The target is a DUF2283 domain-containing protein from the DPANN group, possibly a single domain of it: MKTKNLIYNGIGKGVWNYDLKHDILLLKVKNLLYEKSVDIDDYTIHFDPGGLTMGLEIEDASKVLDVSKEALRQISFFRYDILIKGGRIQIKILLLTKSRNKELKLQQDIERVLEQEQTALEVSCSTK

The starting binder is a nanobody: QVQLVESGGGSVQAGGSLRLSCAASGRTVSDFSVAWFRQAPGKERENVAVILRGRGRTYYAESVKGRFTISRDNAKNTVYLQMNSLKPEDTAVYYCAARLSKFVSSDPEEYVQYWGQGTQVTVSS

A model of the two together, with the target as the first chain:
Amino acid sequence: MKTKNLIYNGIGKGVWNYDLKHDILLLKVKNLLYEKSVDIDDYTIHFDPGGLTMGLEIEDASKVLDVSKEALRQISFFRYDILIKGGRIQIKILLLTKSRNKELKLQQDIERVLEQEQTALEVSCSTK
Amino acid sequence: QVQLVESGGGSVQAGGSLRLSCAASGRTVSDFSVAWFRQAPGKERENVAVILRGRGRTYYAESVKGRFTISRDNAKNTVYLQMNSLKPEDTAVYYCAARLSKFVSSDPEEYVQYWGQGTQVTVSS
Repeated sequence: MKTKNLIYNGIGKGVWNYDLKHDILLLKVKNLLYEKSVDIDDYTIHFDPGGLTMGLEIEDASKVLDVSKEALRQISFFRYDILIKGGRIQIKILLLTKSRNKELKLQQDIERVLEQEQTALEVSCSTK
Repeated sequence: QVQLVESGGGSVQAGGSLRLSCAASGRTVSDFSVAWFRQAPGKERENVAVILRGRGRTYYAESVKGRFTISRDNAKNTVYLQMNSLKPEDTAVYYCAARLSKFVSSDPEEYVQYWGQGTQVTVSS
């Protein structure tokens, strides 16, 4: 069965889904149109026509986020901030989840050089 | 608009091989995760292989592991399904499907944006 949690990232109600078998995490904002994507390492970022992020996918999610797969099945909140500037991308991720009945706060802050010119969009999340 | 055109289907004896092609137009095929599905008469459509967007990691159904290989040729904008050691149980209509998402879920059709027309594969004993 699908577990559907309404998760807000500052621009709309979000949903998440976790593929336990393949260790892939999907964070998505409902009702935004797709325009383009950027693939970087284990991340894929989807954008709408206005430059707002509509989705974030993470391969090898338990390893990338350094957390158990079980915790990724119990996400209660997520936020991400993406900045693309000067050929570089910065991704900041905040997840709240539970493990062994304890709430966990997961934070990641990564920066990468874009290997291919995928976008000239400058994207800032509404929380900042 | 993205169009997907399958080819390479046909009839073959058990133990034989076929290579299916899924030629994409409109957009670069590596901008999608491409999956092969099959549907035998009276059965639900099942995902047999997927090649993910970007880096191109691959995943297979247990029933075809070791026999089928999915691959991508970006220069020809085409995804292939090499099917070896074919069995009568592999008889089905095979569809390629393009997805924007990497997500491989228990409901794999949820994320499909474009379908090909399908190509028949028949394996006789």

The site is a set of target strands, including N17, D19, I24, L26, D39, T44, H46, E57 and E59, bordered by loops carrying H22, Y34, D41, D42 and D60. Numbering runs sequentially along each chain, with no antibody scheme. All structures and binding outcomes here are computer predictions, not measurements. Each round edits the incumbent, the best binder so far.

What does L52V do to a CDR2 leucine that rests against the target's E59? The modelled interface deteriorates, and the starting design remains the incumbent. Valine only grazes E59, although the binder's K102 gains a salt bridge to target D39. The shorter side chain probably fits this spot less well.

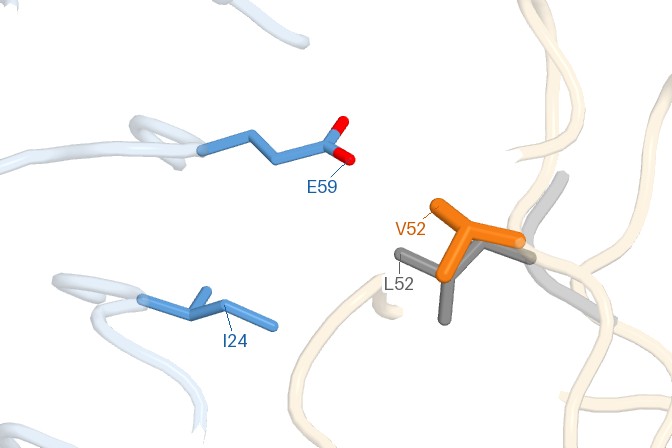
L52V near target I24 and E59, with the old side chain gray, the new one orange and target residues blue. These views use one predicted model apiece and draw its polar contacts as dashes; the text goes by what most predictions agree on, which may be fewer bonds.

How does R55V fare, when this CDR2 arginine lies against target D41 and forms a salt bridge with D42? It is a far poorer predicted binder, with no reliable placement on the target. Losing a positive charge beside two aspartates is a plausible cause.

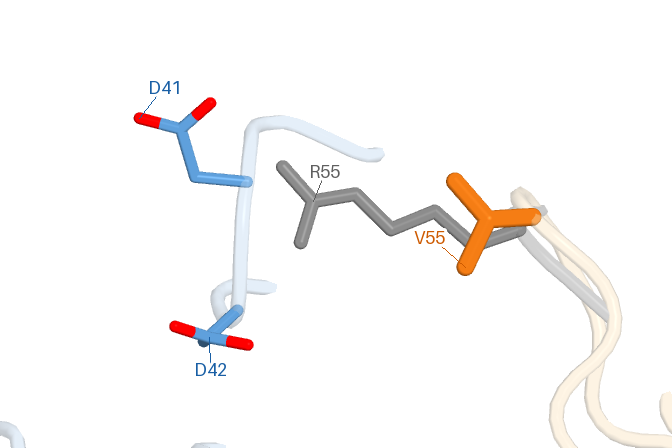
R55V overlaid on the earlier pose, with target D41 and D42.

In CDR3, F103 touches target N17, Y18, D19, I24 and L26, and its backbone bonds to E57. What comes of F103I? The modelled interface improves, making this the incumbent. Isoleucine keeps the contacts with N17, D19, I24 and L26. Binder S105 gains hydrogen bonds to target D19 and H22, and binder Y111 gains one to N17. A smaller hydrophobic residue seems to let its neighbours settle closer.

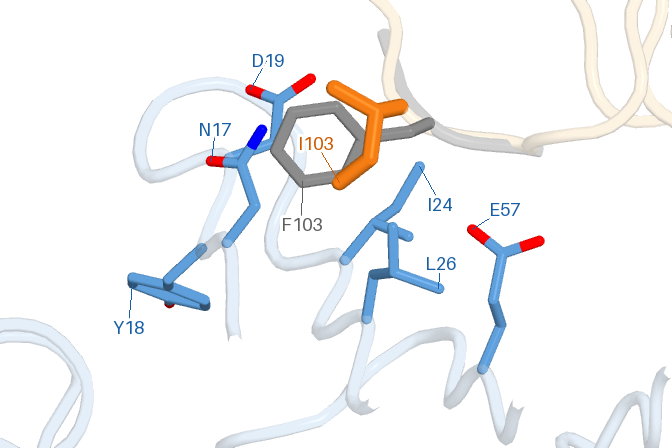
F103I among target N17, Y18, D19, I24, L26 and E57.

What about S105Y, at the serine now hydrogen-bonded to target D19 and H22? The result is a poorer predicted binder. Tyrosine leans on H22 and keeps the backbone bond to D19, but both side-chain bonds go, as does binder I103's contact with N17. The ring apparently cannot replace a small, well-placed hydroxyl.

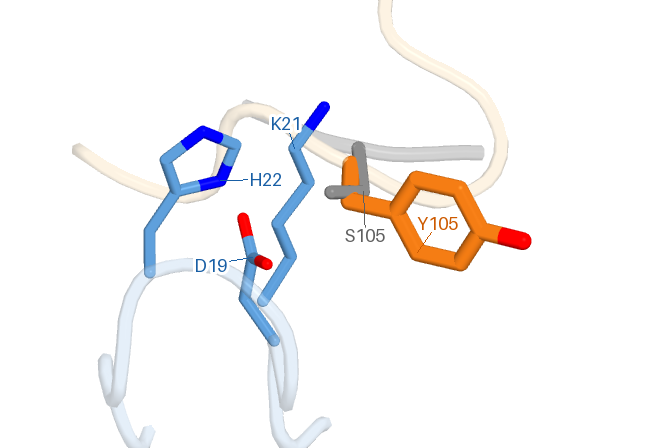
S105Y beside target D19, K21 and H22.

Binder K102 lies against target I24, E57 and E59, hydrogen-bonds to T44, pairs with E59's charge and bonds to E57 through its backbone. What follows from K102W? The modelled interface deteriorates sharply, leaving no trustworthy pose. A bulky, neutral ring is probably ill suited to this acidic spot.

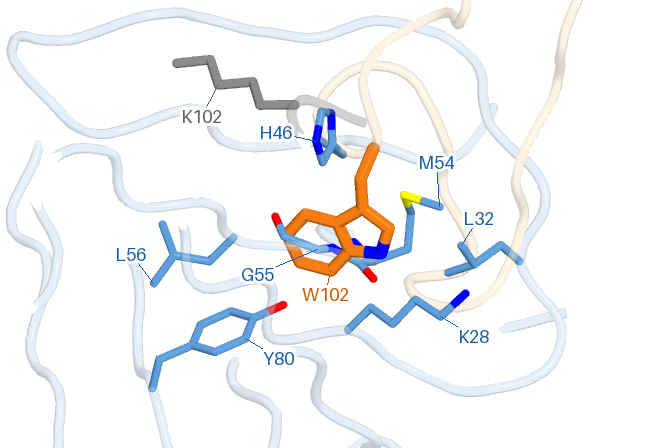
K102W overlaid on the earlier pose, with target residues including K28, H46 and M54.

In the incumbent, R55 forms salt bridges with target D42 and E59. What happens with R55G? Predicted binding weakens. Glycine makes no lasting contact, and binder R57 loses its bridge to D60, though binder F32 and L100 find new packing. Both replacements at 55 point to the value of the charge; valine may do more harm because its branching also constrains the loop.

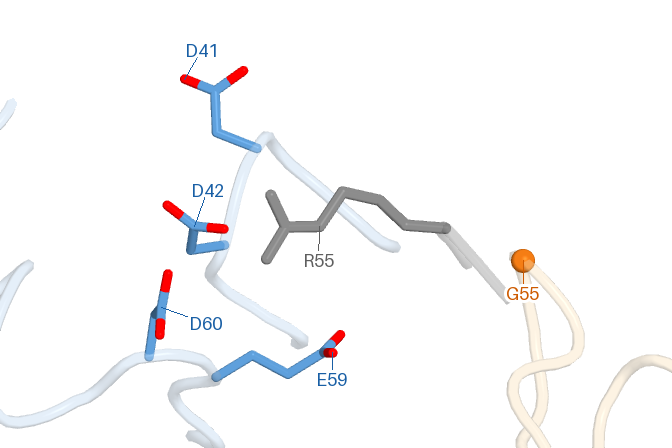
R55G near target D41, D42, E59 and D60.

Where does I103W lead, given that the isoleucine touches target N17, D19, I24 and L26? It gives a much poorer predicted binder. Tryptophan keeps N17 and D19 but loses hydrophobic I24 and L26, and the hydrogen bonds that arrived with isoleucine vanish. Across the three residues tried here, greater bulk seems to hinder a close fit.

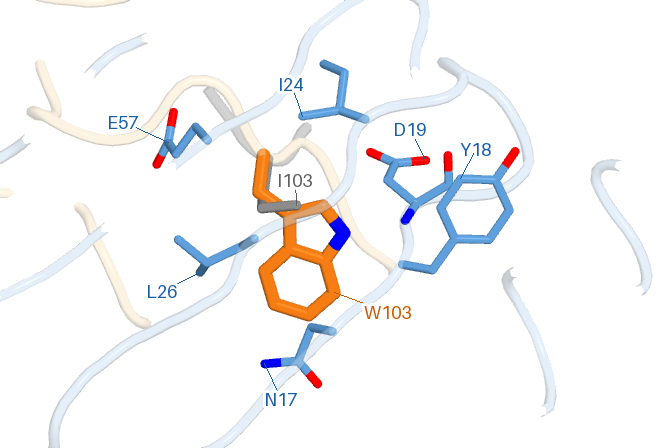
I103W among target N17, Y18, D19, I24, L26 and E57.

The binder's Y59 in CDR2 rests on the target's H22. What is the effect of Y59N? The modelled interface deteriorates greatly. Asparagine merely brushes K21 and H22, while binder S105 loses its bond to H22 and L52 slips off target E59. The tyrosine ring likely supports this edge of the interface.

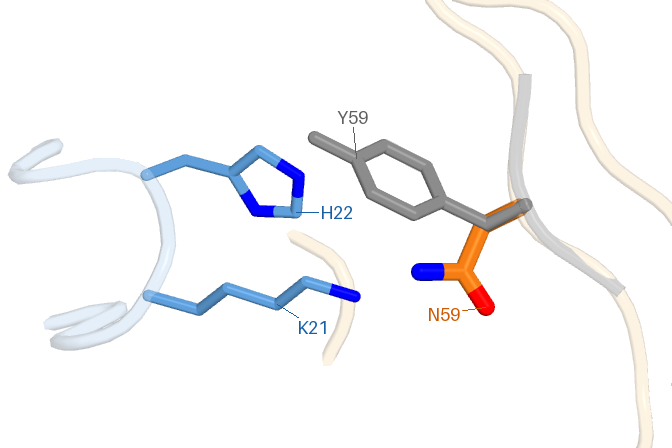
Y59N beside target K21 and H22, with the old binder overlaid on the new pose.

How does L52F compare with the leucine that touches target E59? It is a far poorer predicted binder. Phenylalanine holds no consistent target contact, binder R53 picks up target S37, and S105 loses its bond to H22. These shifts suggest that the ring disturbs how the loops sit.

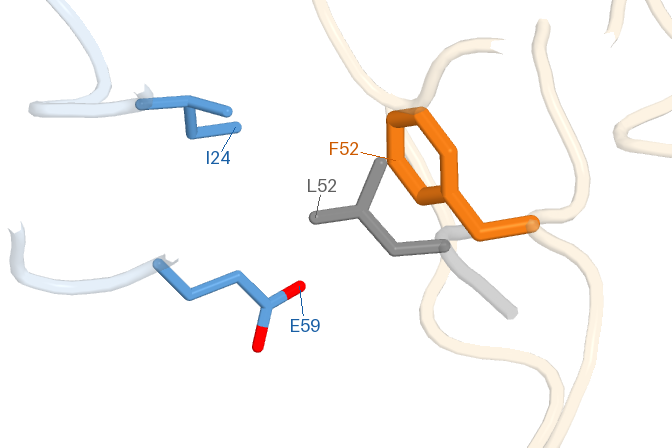
L52F near target I24 and E59.

Binder V104 sits against target H22 and bonds to D19 through its backbone. What does V104H change? Predicted binding is essentially level, and the incumbent stays. Histidine hardly reaches D19, and binder S101 and S105 lose bonds to target E57 and D19. New CDR2 contacts with target I24, D60 and the backbone of H22 may compensate.

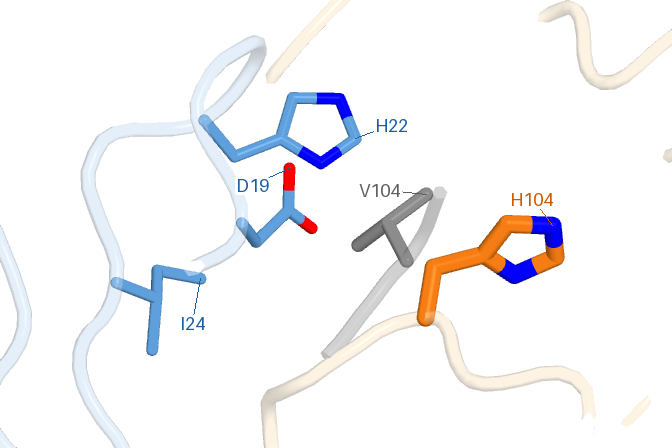
V104H beside target D19, H22 and I24.

What of R53Y, where the CDR2 arginine forms a salt bridge with target D39 and touches T44? The modelled interface deteriorates. Tyrosine packs against T44 and H46 and hydrogen-bonds to H46 and E57, yet these additions apparently fail to repay the lost charge pair. Binder L52 also leaves target E59.

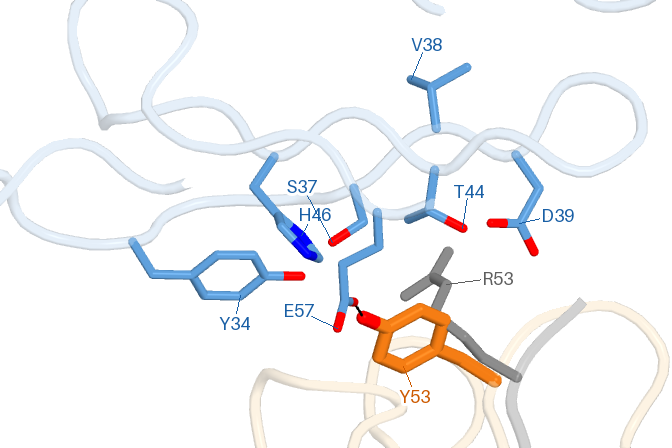
R53Y with target residues including D39, T44, H46 and E57.

What does L52Y make of the leucine's place against target E59? Predicted binding falls steeply, and no dependable pose emerges. With valine worse and both aromatics far worse, leucine's size and shape seem to be what this position needs.

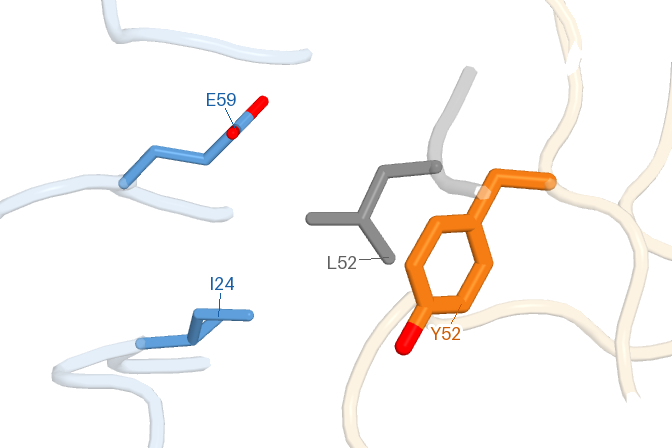
L52Y near target I24 and E59.

Binder G54 only skims target D39. How does G54R turn out? The variant is a poorer predicted binder. Arginine also only skims D39, forming no salt bridge, and binder L52 loses target E59. The contacts explain little, though the loop may rely on glycine's backbone freedom.

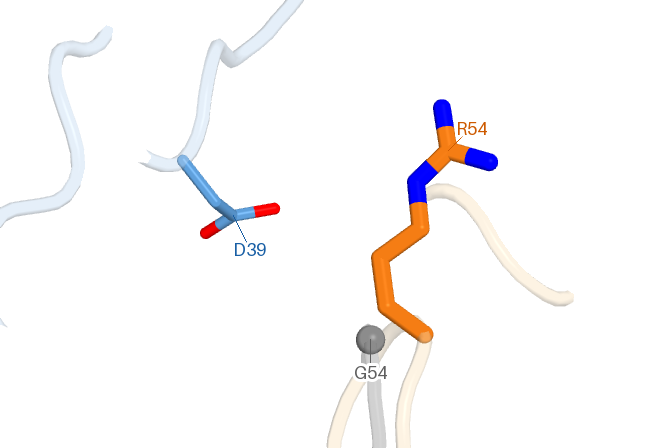
G54R near target D39, with the old binder overlaid on the new pose.

In CDR3, L100 packs against the target's Y34. What does L100F bring? The modelled interface improves, and this becomes the incumbent, with F103I retained. Phenylalanine touches both Y34 and H46, binder Q113 joins it at Y34, and the backbone of binder S106 bonds to target N17. The broader ring probably suits these aromatic neighbours, outweighing the loss of L52's contact with E59 and R55's bridge to D42.

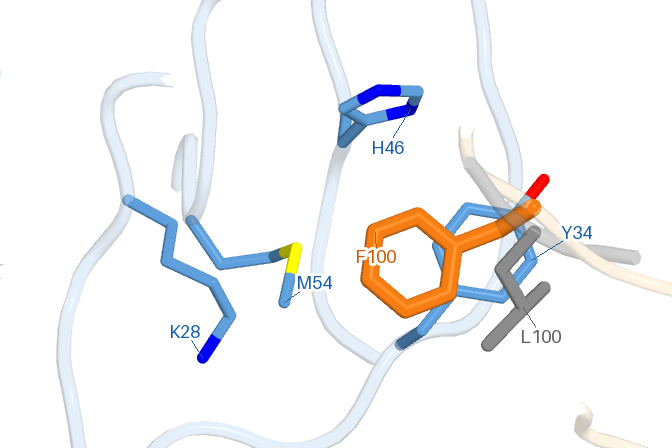
L100F among target K28, Y34, H46 and M54.

Binder Y111 hydrogen-bonds to target N17 and lies against L26. What results from Y111R? The design is a poorer predicted binder. Arginine finds no stable partner, and S106 loses its backbone bond to N17, even as R55 regains bridges to D42 and E59. Tyrosine likely fits because it offers both a hydrophobic face and a hydroxyl.

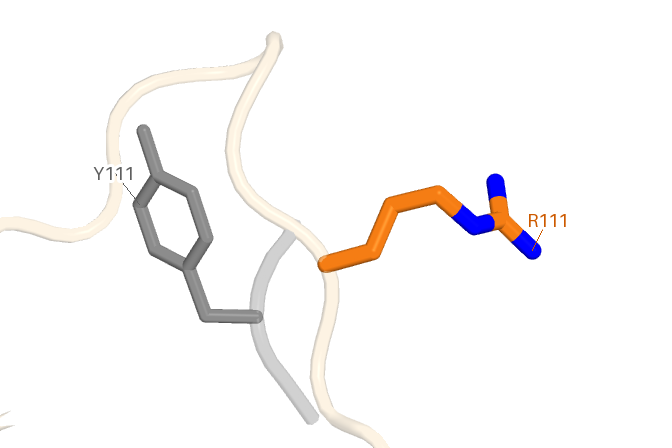
Y111R, with the old binder overlaid on the new pose and no target residue close enough to draw.

What happens under K102E, with the lysine now bridging target D39 and E59 and also engaging I24, T44 and E57? The modelled interface deteriorates. Glutamate retains only the backbone bond to E57 and puts a negative charge near E59, while binder S105 and S106 lose bonds to D19 and N17. Lost salt bridges and repulsion are the likely reasons.

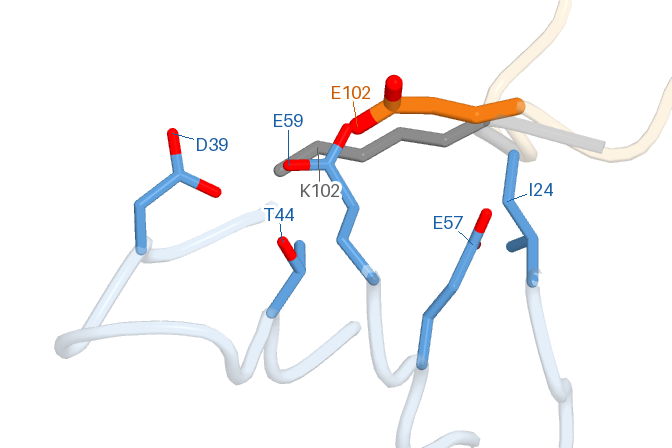
K102E among target I24, D39, T44, E57 and E59.

D107 in CDR3 makes only glancing contact with target N17. How does D107G fare? It is a better predicted binder and takes over as incumbent. Glycine has no persistent target contact; binder R55 recovers its bridges to D42 and E59, while S106 loses its bonds to N17. Removing a negative charge near an acidic target may help, as may a more flexible loop, but the contacts do not settle which.

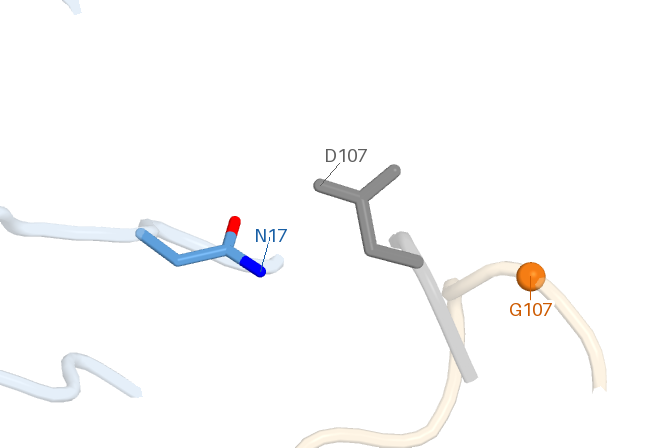
D107G near target N17.

The best design overall carries L100F/F103I/D107G and is a far better predicted binder than the start, with a confidently modelled interface: QVQLVESGGGSVQAGGSLRLSCAASGRTVSDFSVAWFRQAPGKERENVAVILRGRGRTYYAESVKGRFTISRDNAKNTVYLQMNSLKPEDTAVYYCAARFSKIVSSGPEEYVQYWGQGTQVTVSS

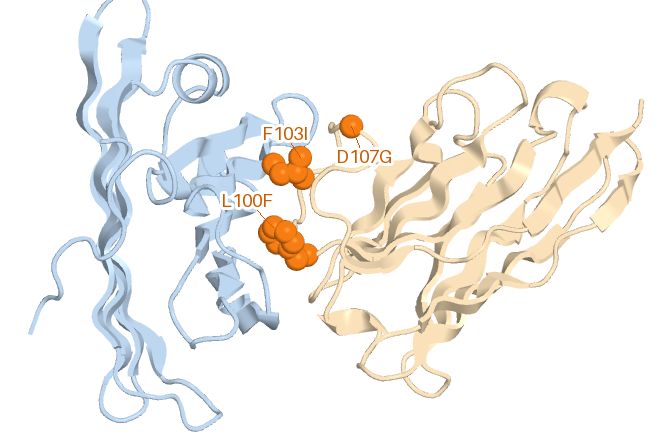
The final complex, with the target pale blue, the binder pale orange and the changed side chains as orange spheres.

What does this target want from a binder? The predictions favor positive side chains placed to meet its acidic D39, D42, E59 and D60, as the binder's R53, R55, R57 and K102 are. They also favor a CDR3 backbone that bonds to target D19 and E57, a compact hydrophobic residue at binder 103 against I24 and L26, and a small hydroxyl at 105 for D19 and H22. Aromatic rings do well at binder 59 against H22, at 100 against Y34 and H46, and at 111 against L26. Leucine is preferred at 52, glycine at 54, and glycine over aspartate at 107, while 104 tolerates histidine.

The predictions discourage large rings at 52, 102, 103 and 105, and neutral or acidic replacements for the salt-bridging residues at 53, 55 and 102. Nor do they reward positive charge everywhere: arginines at 54 and 111 form no salt bridge, and both weaken the modelled interface.